# A minibinder on the helices of a tetratricopeptide repeat protein

A tyrosine stands out on this target, offering both an aromatic ring to rest against and a hydroxyl that can hydrogen-bond to a binder's backbone. It belongs to a tetratricopeptide repeat protein from a candidate bacterial phylum, and our binder is a 91-residue miniprotein. All structures and binding outcomes here are computed predictions, and none is measured in an experiment.

Target sequence: MGLVFLLLLATLACSQKKSAQDYFNEGAKCFEKGEFDRAIEFYNKGIAQAPGSAVGYNLLGMAYRFKFNQSGKKEWRDKEIESFKKSIELEPDFVPALVNLGATFYYSGDKKKAASYFKHALEVMPNHPEAEQLKKMIVEGSEE

Starting binder: MSEEYERVLYESSREIAEENGVELEIEGDWIKAVRKDGIRLYLGLESRPPPQLLVVASSNRNGRLDMAALPVKTLETLIEFLRIQLEEVAR

The tyrosine is the target's Tyr107. From there, the binder's fifth strand runs across the target's Val99, Met62, Leu59 and Val55, while neighboring strands meet a target loop bearing Pro129 and Glu130. Every edit is made in the binder, on the running best, which at first is the starting design.

## The second helix and the contact with the target's loop

Trial 1 makes the edit Glu88→Asp, and predicted affinity shows no real departure from the running best. Glu88, on the binder's second helix, has no lasting target contact, and the shorter Asp only grazes the target's Glu32. The pose shifts and the binder's Ile84 meets the target's Lys29, without evident benefit. We keep Glu88.

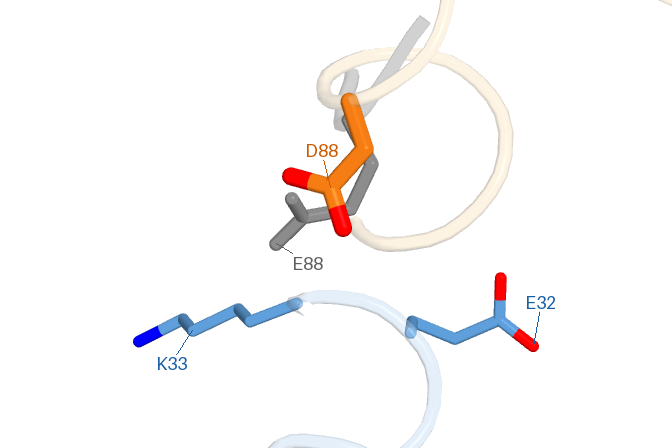
Glu88→Asp near the target's Glu32 and Lys33, with the old side chain gray, the new one orange and target residues blue. Here and below, any dashes link polar atoms that lie close in one sampled model; the discussion ignores those that don't recur across predictions.

Trial 2 examines Trp30→Met + Ser58→Arg + Pro71→Tyr. Predicted binding is diminished, and the edits are dropped. In the running best, Trp30 lies against the target's Met125 and Pro129 and hydrogen-bonds to the backbone of its Asn127. Ser58 hydrogen-bonds to the target's Glu130, and Pro71 rests on its Val55. The variant cannot be placed reliably, so its contacts are unknown and no one edit can be blamed.

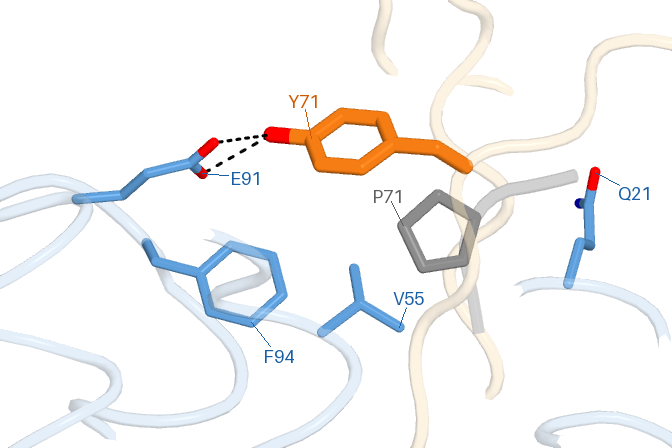
Pro71→Tyr with the target's Gln21, Val55, Glu91 and Phe94.

In trial 3, the model suggests that Glu27→Phe + Trp30→Leu + Glu88→Gln leaves affinity lower than before. Glu27, on the first strand, only brushes the target's Pro129, and Glu88 has no regular partner. Trp30 has the most to lose, making it a suspect, but the edits come together and the resulting pose is uncertain. None is retained.

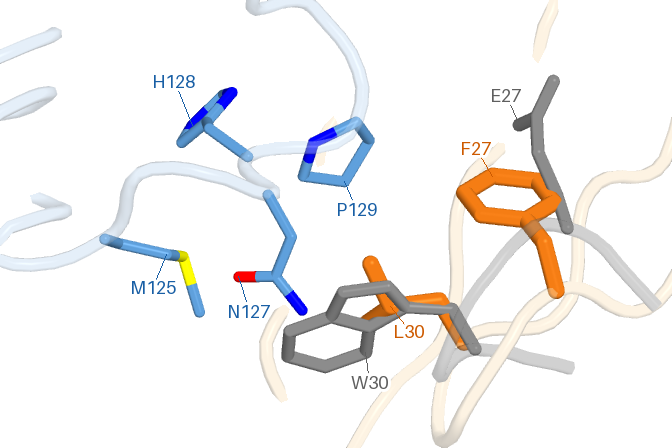
Trp30→Leu and Glu27→Phe beside the target's Met125, Asn127, His128 and Pro129.

Trial 4 compares Trp30→Val with the running best, and its predicted binding is judged worse. Now the second-strand position is tested alone. No dependable pose emerges, but the chemistry suggests a reason: tryptophan supplies a broad ring for the target's Met125 and Pro129, and an NH for the backbone of its Asn127. Valine has neither, and nor do the methionine and leucine tried earlier. Trp30 stays.

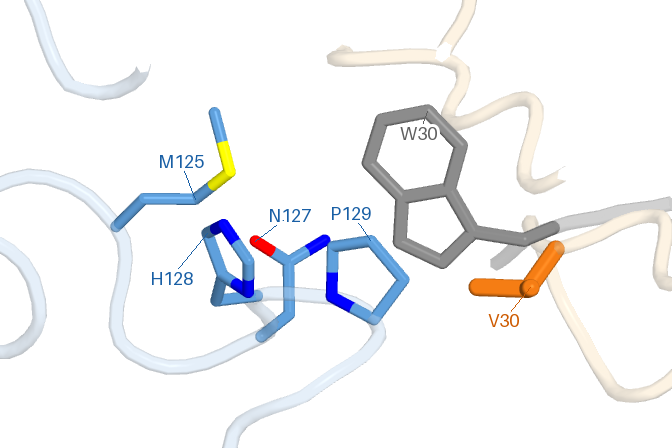
Trp30→Val, laid onto the earlier design's pose, with the target's Met125, Asn127, His128 and Pro129.

What Phe81→Tyr does to predicted binding in trial 5 is essentially nothing. Phe81, on the second helix, makes no sustained contact in this pose, and tyrosine just reaches the target's Ala28. The added hydroxyl finds no hydrogen-bonding partner on the target, and we keep the phenylalanine.

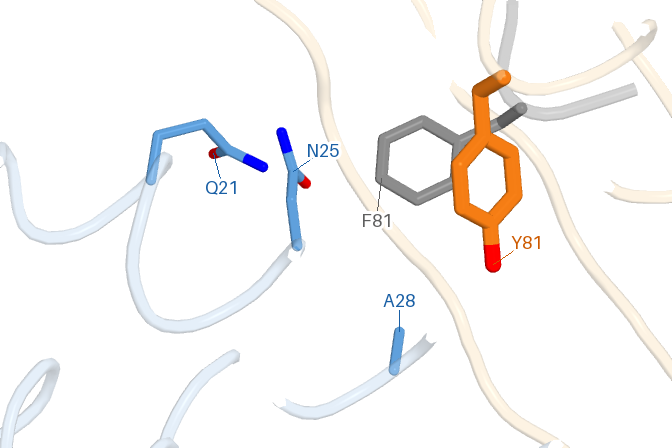
Phe81→Tyr near the target's Gln21, Asn25 and Ala28.

## Across the binder's sheet

Trial 6 brings Arg35→Ser + Glu46→Pro + Pro71→Val, and predicted affinity worsens. Serine cannot reproduce the salt bridge from Arg35 to the target's Glu32. Glu46 scarcely meets the target's Met125, but proline lacks a backbone NH and could disturb the third strand. Valine also replaces the ring that sits on the target's Val55. With no trustworthy pose, these remain possibilities, and the set is discarded.

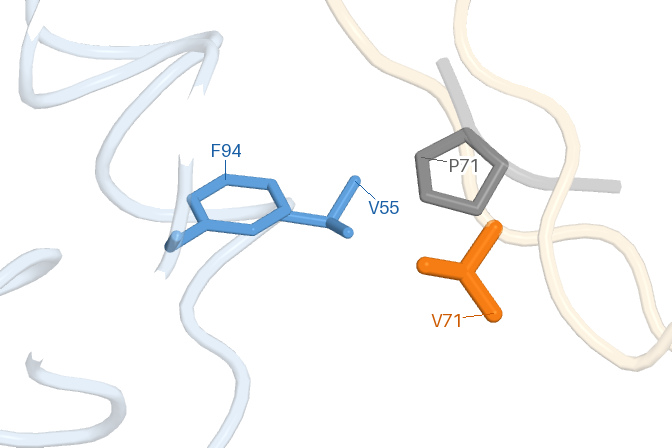
Pro71→Val beside the target's Val55 and Phe94.

Trial 7 makes the edit Tyr42→Leu, and predicted affinity declines from the running best. From the third strand, Tyr42 lies over the target's Pro129 and Glu130 and hydrogen-bonds to the glutamate. The variant's placement is uncertain. Leucine is hydrophobic but has no flat face or hydroxyl, which probably makes it a poor match for this partly polar patch. Tyr42 stays.

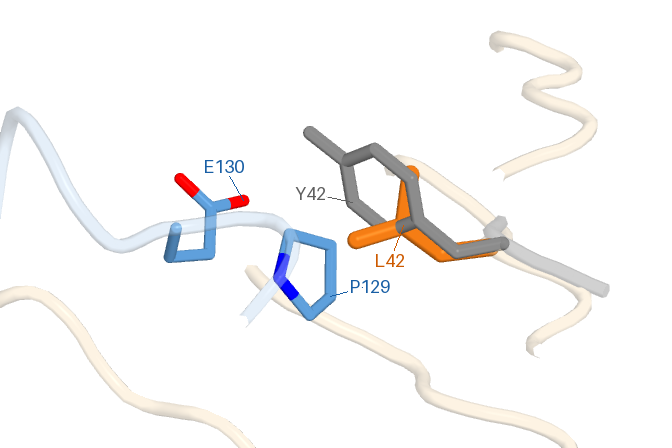
Tyr42→Leu, laid onto the earlier design's pose, with the target's Pro129 and Glu130.

Trial 8 examines Glu46→Val + Arg48→Pro + Asn60→Glu. Predicted binding is about the same. Val46 makes fuller contact with the target's Met125, while Pro48 gives up the arginine's faint contact with the target's Asp93 and Val124. Glu60 loses the asparagine's hydrogen bond to the target's Gln133. The pose also shifts, bringing the binder's Ile84 to the target's Lys29 and its Gln85 to the target's Glu32. Gains and losses may cancel, and the edits are not carried forward.

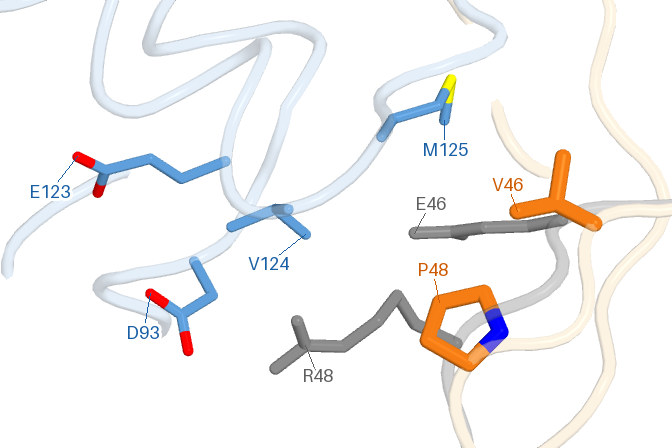
Arg48→Pro and Glu46→Val with the target's Asp93, Glu123, Val124 and Met125.

In trial 9, the model suggests that Pro71→Leu leaves affinity lower than before. Proline sets a compact ring against the target's Val55 and restrains the backbone at the end of the fifth strand. The leucine variant has no well-defined pose, so we can only infer that this shape or rigidity matters. Tyrosine and valine would lose the same features. Pro71 stays.

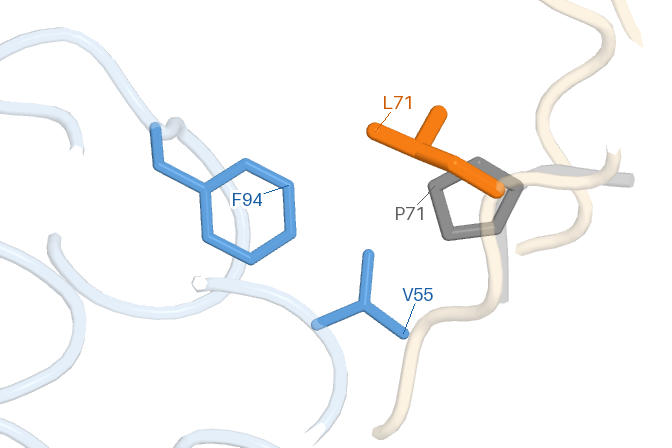
Pro71→Leu beside the target's Val55 and Phe94.

## The fifth strand and the target's helices

Trial 10 compares Ala68→Met with the running best, and its predicted binding is judged better. Alanine offers only a methyl group to the target's Met62. Methionine reaches the target's Leu59, and as the pose shifts, the binder's Asp66 settles against Met62. A long, flexible, nonpolar side chain plausibly fills this hydrophobic patch more completely. This variant becomes the running best.

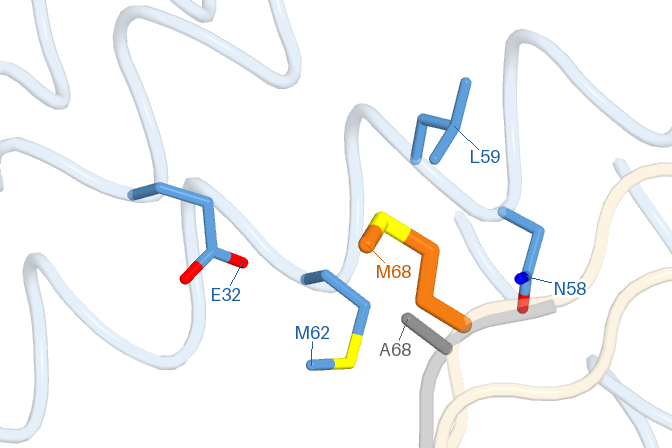
Ala68→Met among the target's Glu32, Asn58, Leu59 and Met62.

What Trp30→Leu + Met68→Val + Glu88→Tyr does to predicted binding in trial 11 is reduce it sharply. The edits remove the tryptophan from the target's Asn127 and Pro129, shorten the side chain that reaches its Leu59, and replace a glutamate that merely skims its Lys33. The first two look costly given earlier trials, but the pose is unreliable and their shares cannot be separated. The running best stands.

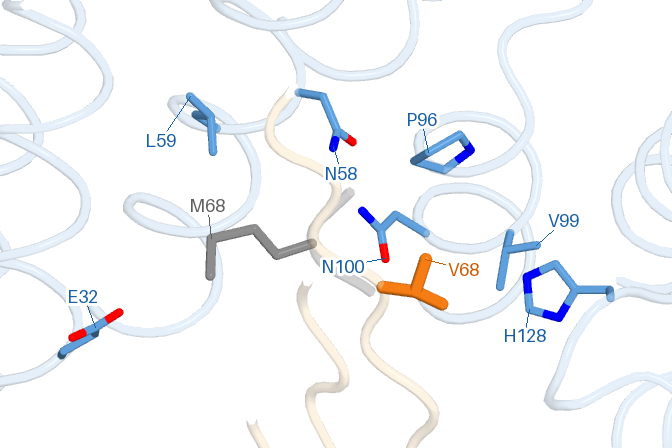
Met68→Val with the target's Asn58, Leu59, Pro96, Val99 and Asn100 among the residues drawn.

Trial 12 brings Leu70→Ser, and predicted affinity is roughly maintained. Leucine lies against the target's Leu59, whereas serine only grazes its Gln21 and Val55. The binder's Leu65 gains contact with the target's Tyr107 but loses a backbone hydrogen bond to its Arg65, and the binder's Asp66 and Met67 also lose some packing. The contacts do not explain why this costs so little. We keep Leu70.

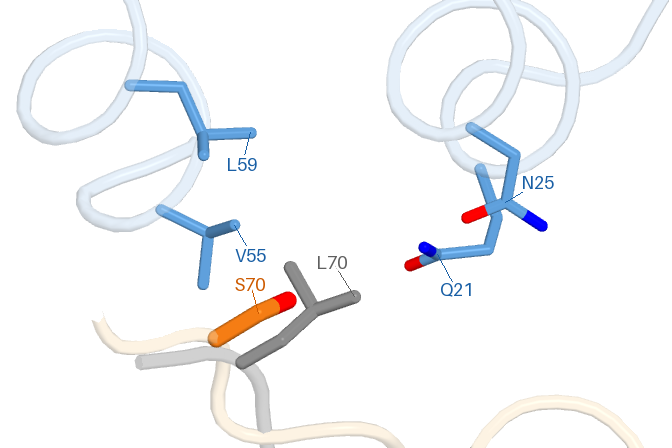
Leu70→Ser near the target's Gln21, Asn25, Val55 and Leu59.

Trial 13 makes the edits Ile39→Thr + Arg64→Tyr + Met67→Ser, and predicted affinity shows a large improvement over the running best. Position 39 has no stable target contact before or after. Arg64 rests on the target's Tyr107, while Tyr64 lies against both that ring and the target's Arg65 and makes a backbone hydrogen bond to Tyr107. A neutral aromatic plausibly suits a positively charged neighbor better than another arginine does.

Ser67 gives up the methionine's contacts with the target's Val99 and His128, but stays on its Pro96. The residue's backbone now hydrogen-bonds to the target's Asn58 as well as Asn100, perhaps because a smaller side chain lets the strand approach more closely. Elsewhere, the binder's Pro51 and Leu53 meet the target's Gln21 and Val55, respectively. Against this, the binder's Asp66 loses its salt bridge to Arg65, and its Glu46 comes near the like-charged target Glu91. No edit is isolated, so the credit is shared, and all three enter the new running best.

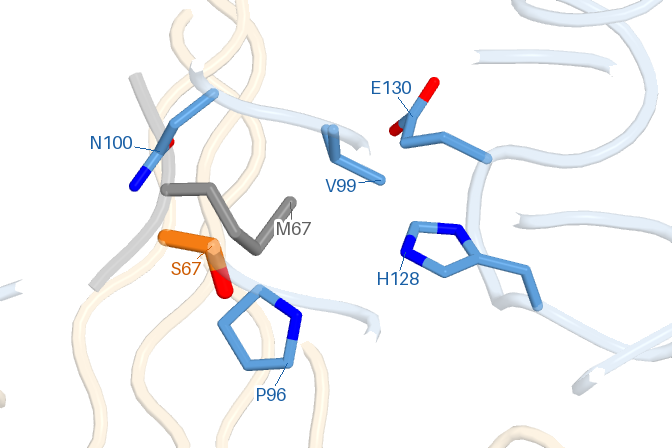
Met67→Ser with the target's Pro96, Val99, Asn100, His128 and Glu130.

## The flanks of the interface

Trial 14 examines Tyr42→Lys. Predicted binding is greatly diminished. Lysine still lies along the target's Pro129 and Glu130, forms a salt bridge with the glutamate and hydrogen-bonds to the proline's backbone. Some contacts appear elsewhere, but the binder's Ser59 leaves Glu130 and its Asn62 loses a backbone hydrogen bond to the target's Tyr107. The contacts alone hardly explain so large a fall. Since leucine also fares worse here, the rigid ring with its hydroxyl is probably what suits this patch. Tyr42 stays.

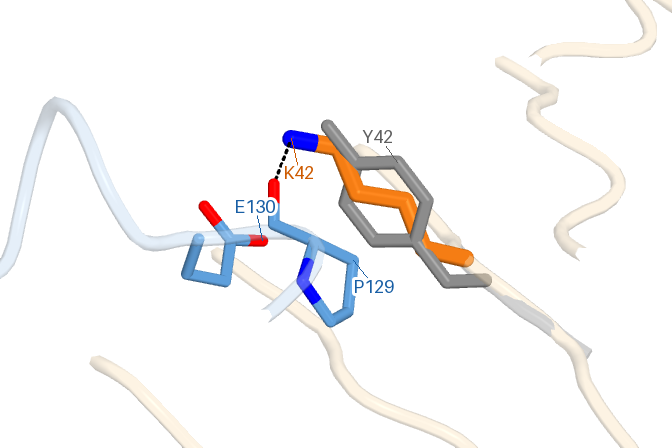
Tyr42→Lys against the target's Pro129 and Glu130.

In trial 15, the model suggests that Ser12→Ala leaves affinity about where it was. Neither residue engages the target from this spot on the first helix, so the lost hydroxyl has no role at the interface. We keep Ser12.

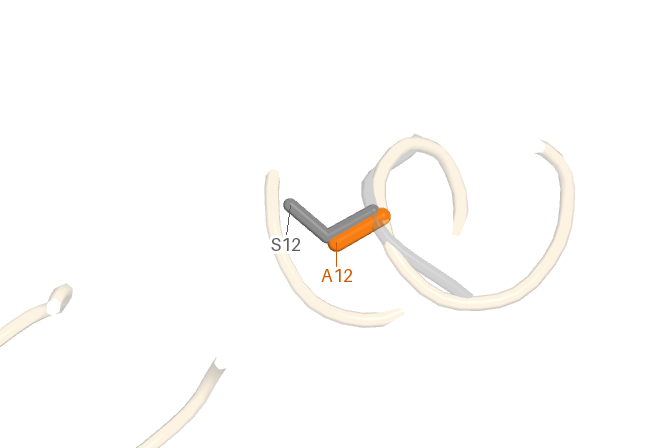
Ser12→Ala, with no target residue close enough to be drawn.

Trial 16 compares Gln85→Tyr with the running best, and its predicted binding is judged equivalent. Both side chains hydrogen-bond from the second helix to the target's Glu32. Tyrosine also lays its ring against that residue, while the binder's Ser59 loses contact with the target's Glu130. The extra surface brings no evident gain, and Gln85 is retained.

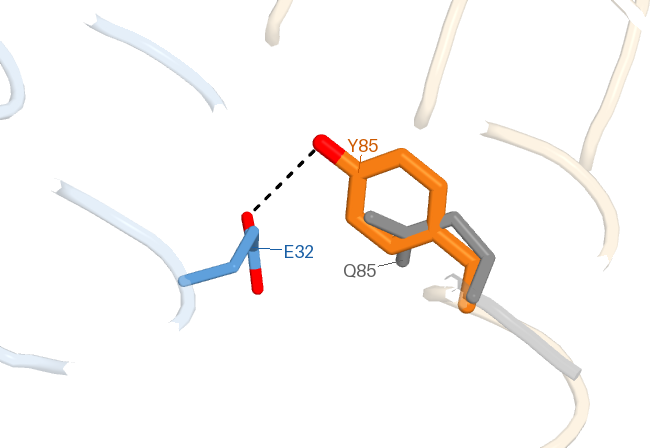
Gln85→Tyr beside the target's Glu32.

What Lys73→Leu does to predicted binding in trial 17 is reduce it. From a binder loop, lysine hydrogen-bonds to the target's Ser19, lies along its Gln21 and forms a salt bridge with its Asp22. Leucine holds none of these contacts, and the binder's Leu70 also comes away from the target's Ala28 and Leu59. The charged tip probably secures this end of the interface, and Lys73 stays.

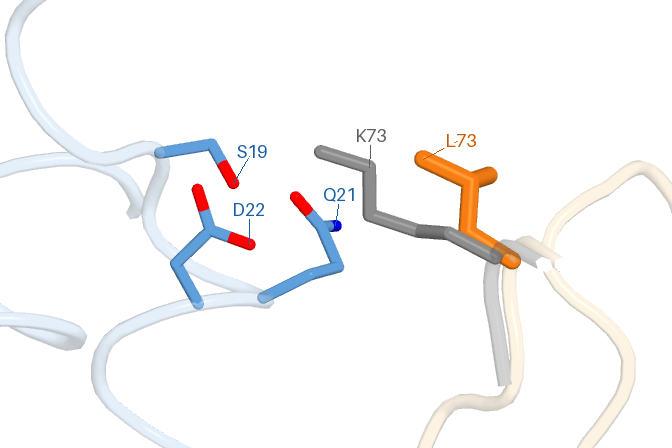
Lys73→Leu near the target's Ser19, Gln21 and Asp22.

## What this target wants from a binder

The overall best is the design from trial 13, carrying Ile39→Thr + Arg64→Tyr + Met67→Ser + Ala68→Met. It is predicted to bind far better than the start, and its interface is modelled with confidence.

Final binder: MSEEYERVLYESSREIAEENGVELEIEGDWIKAVRKDGTRLYLGLESRPPPQLLVVASSNRNGYLDSMALPVKTLETLIEFLRIQLEEVAR

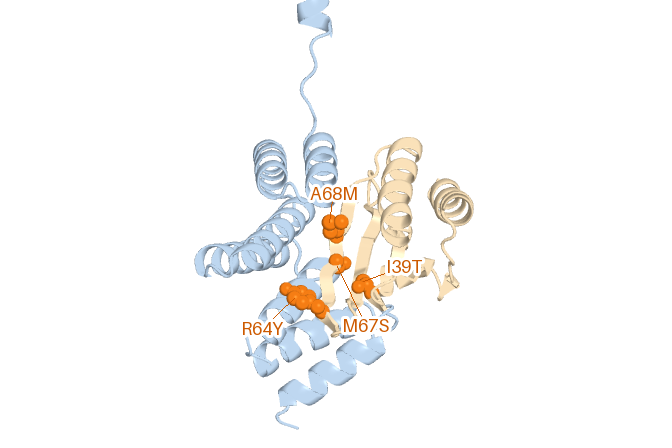
The whole final complex, with the target pale blue, the binder pale orange and the side chains that differ from the start as orange spheres.

The predictions favor a fifth strand whose backbone hydrogen-bonds to the target's Tyr107, Arg65, Asn58 and Asn100. Along it, they favor a long nonpolar side chain at binder position 68, where methionine finally touches the target's Phe31, Leu59 and Met62, and a proline at 71. An aromatic at 64 and a small residue at 67 are favored as part of a set that includes Thr39. The binder's Leu65 sits among the target's Val99, Phe118, Leu134 and Met137, though it is never varied.

On the flanks, the predictions favor the binder's Trp30 and Tyr42 over the target loop around Pro129, and its Lys73 beside the target's Asp22. The single edits tried at binder positions 12, 70, 81, 85 and 88 make little predicted difference. What the predictions disfavor is trading the aromatic rings at 30 and 42 for aliphatic side chains, even when a salt bridge is gained at 42, or putting leucine in place of Pro71 or Lys73.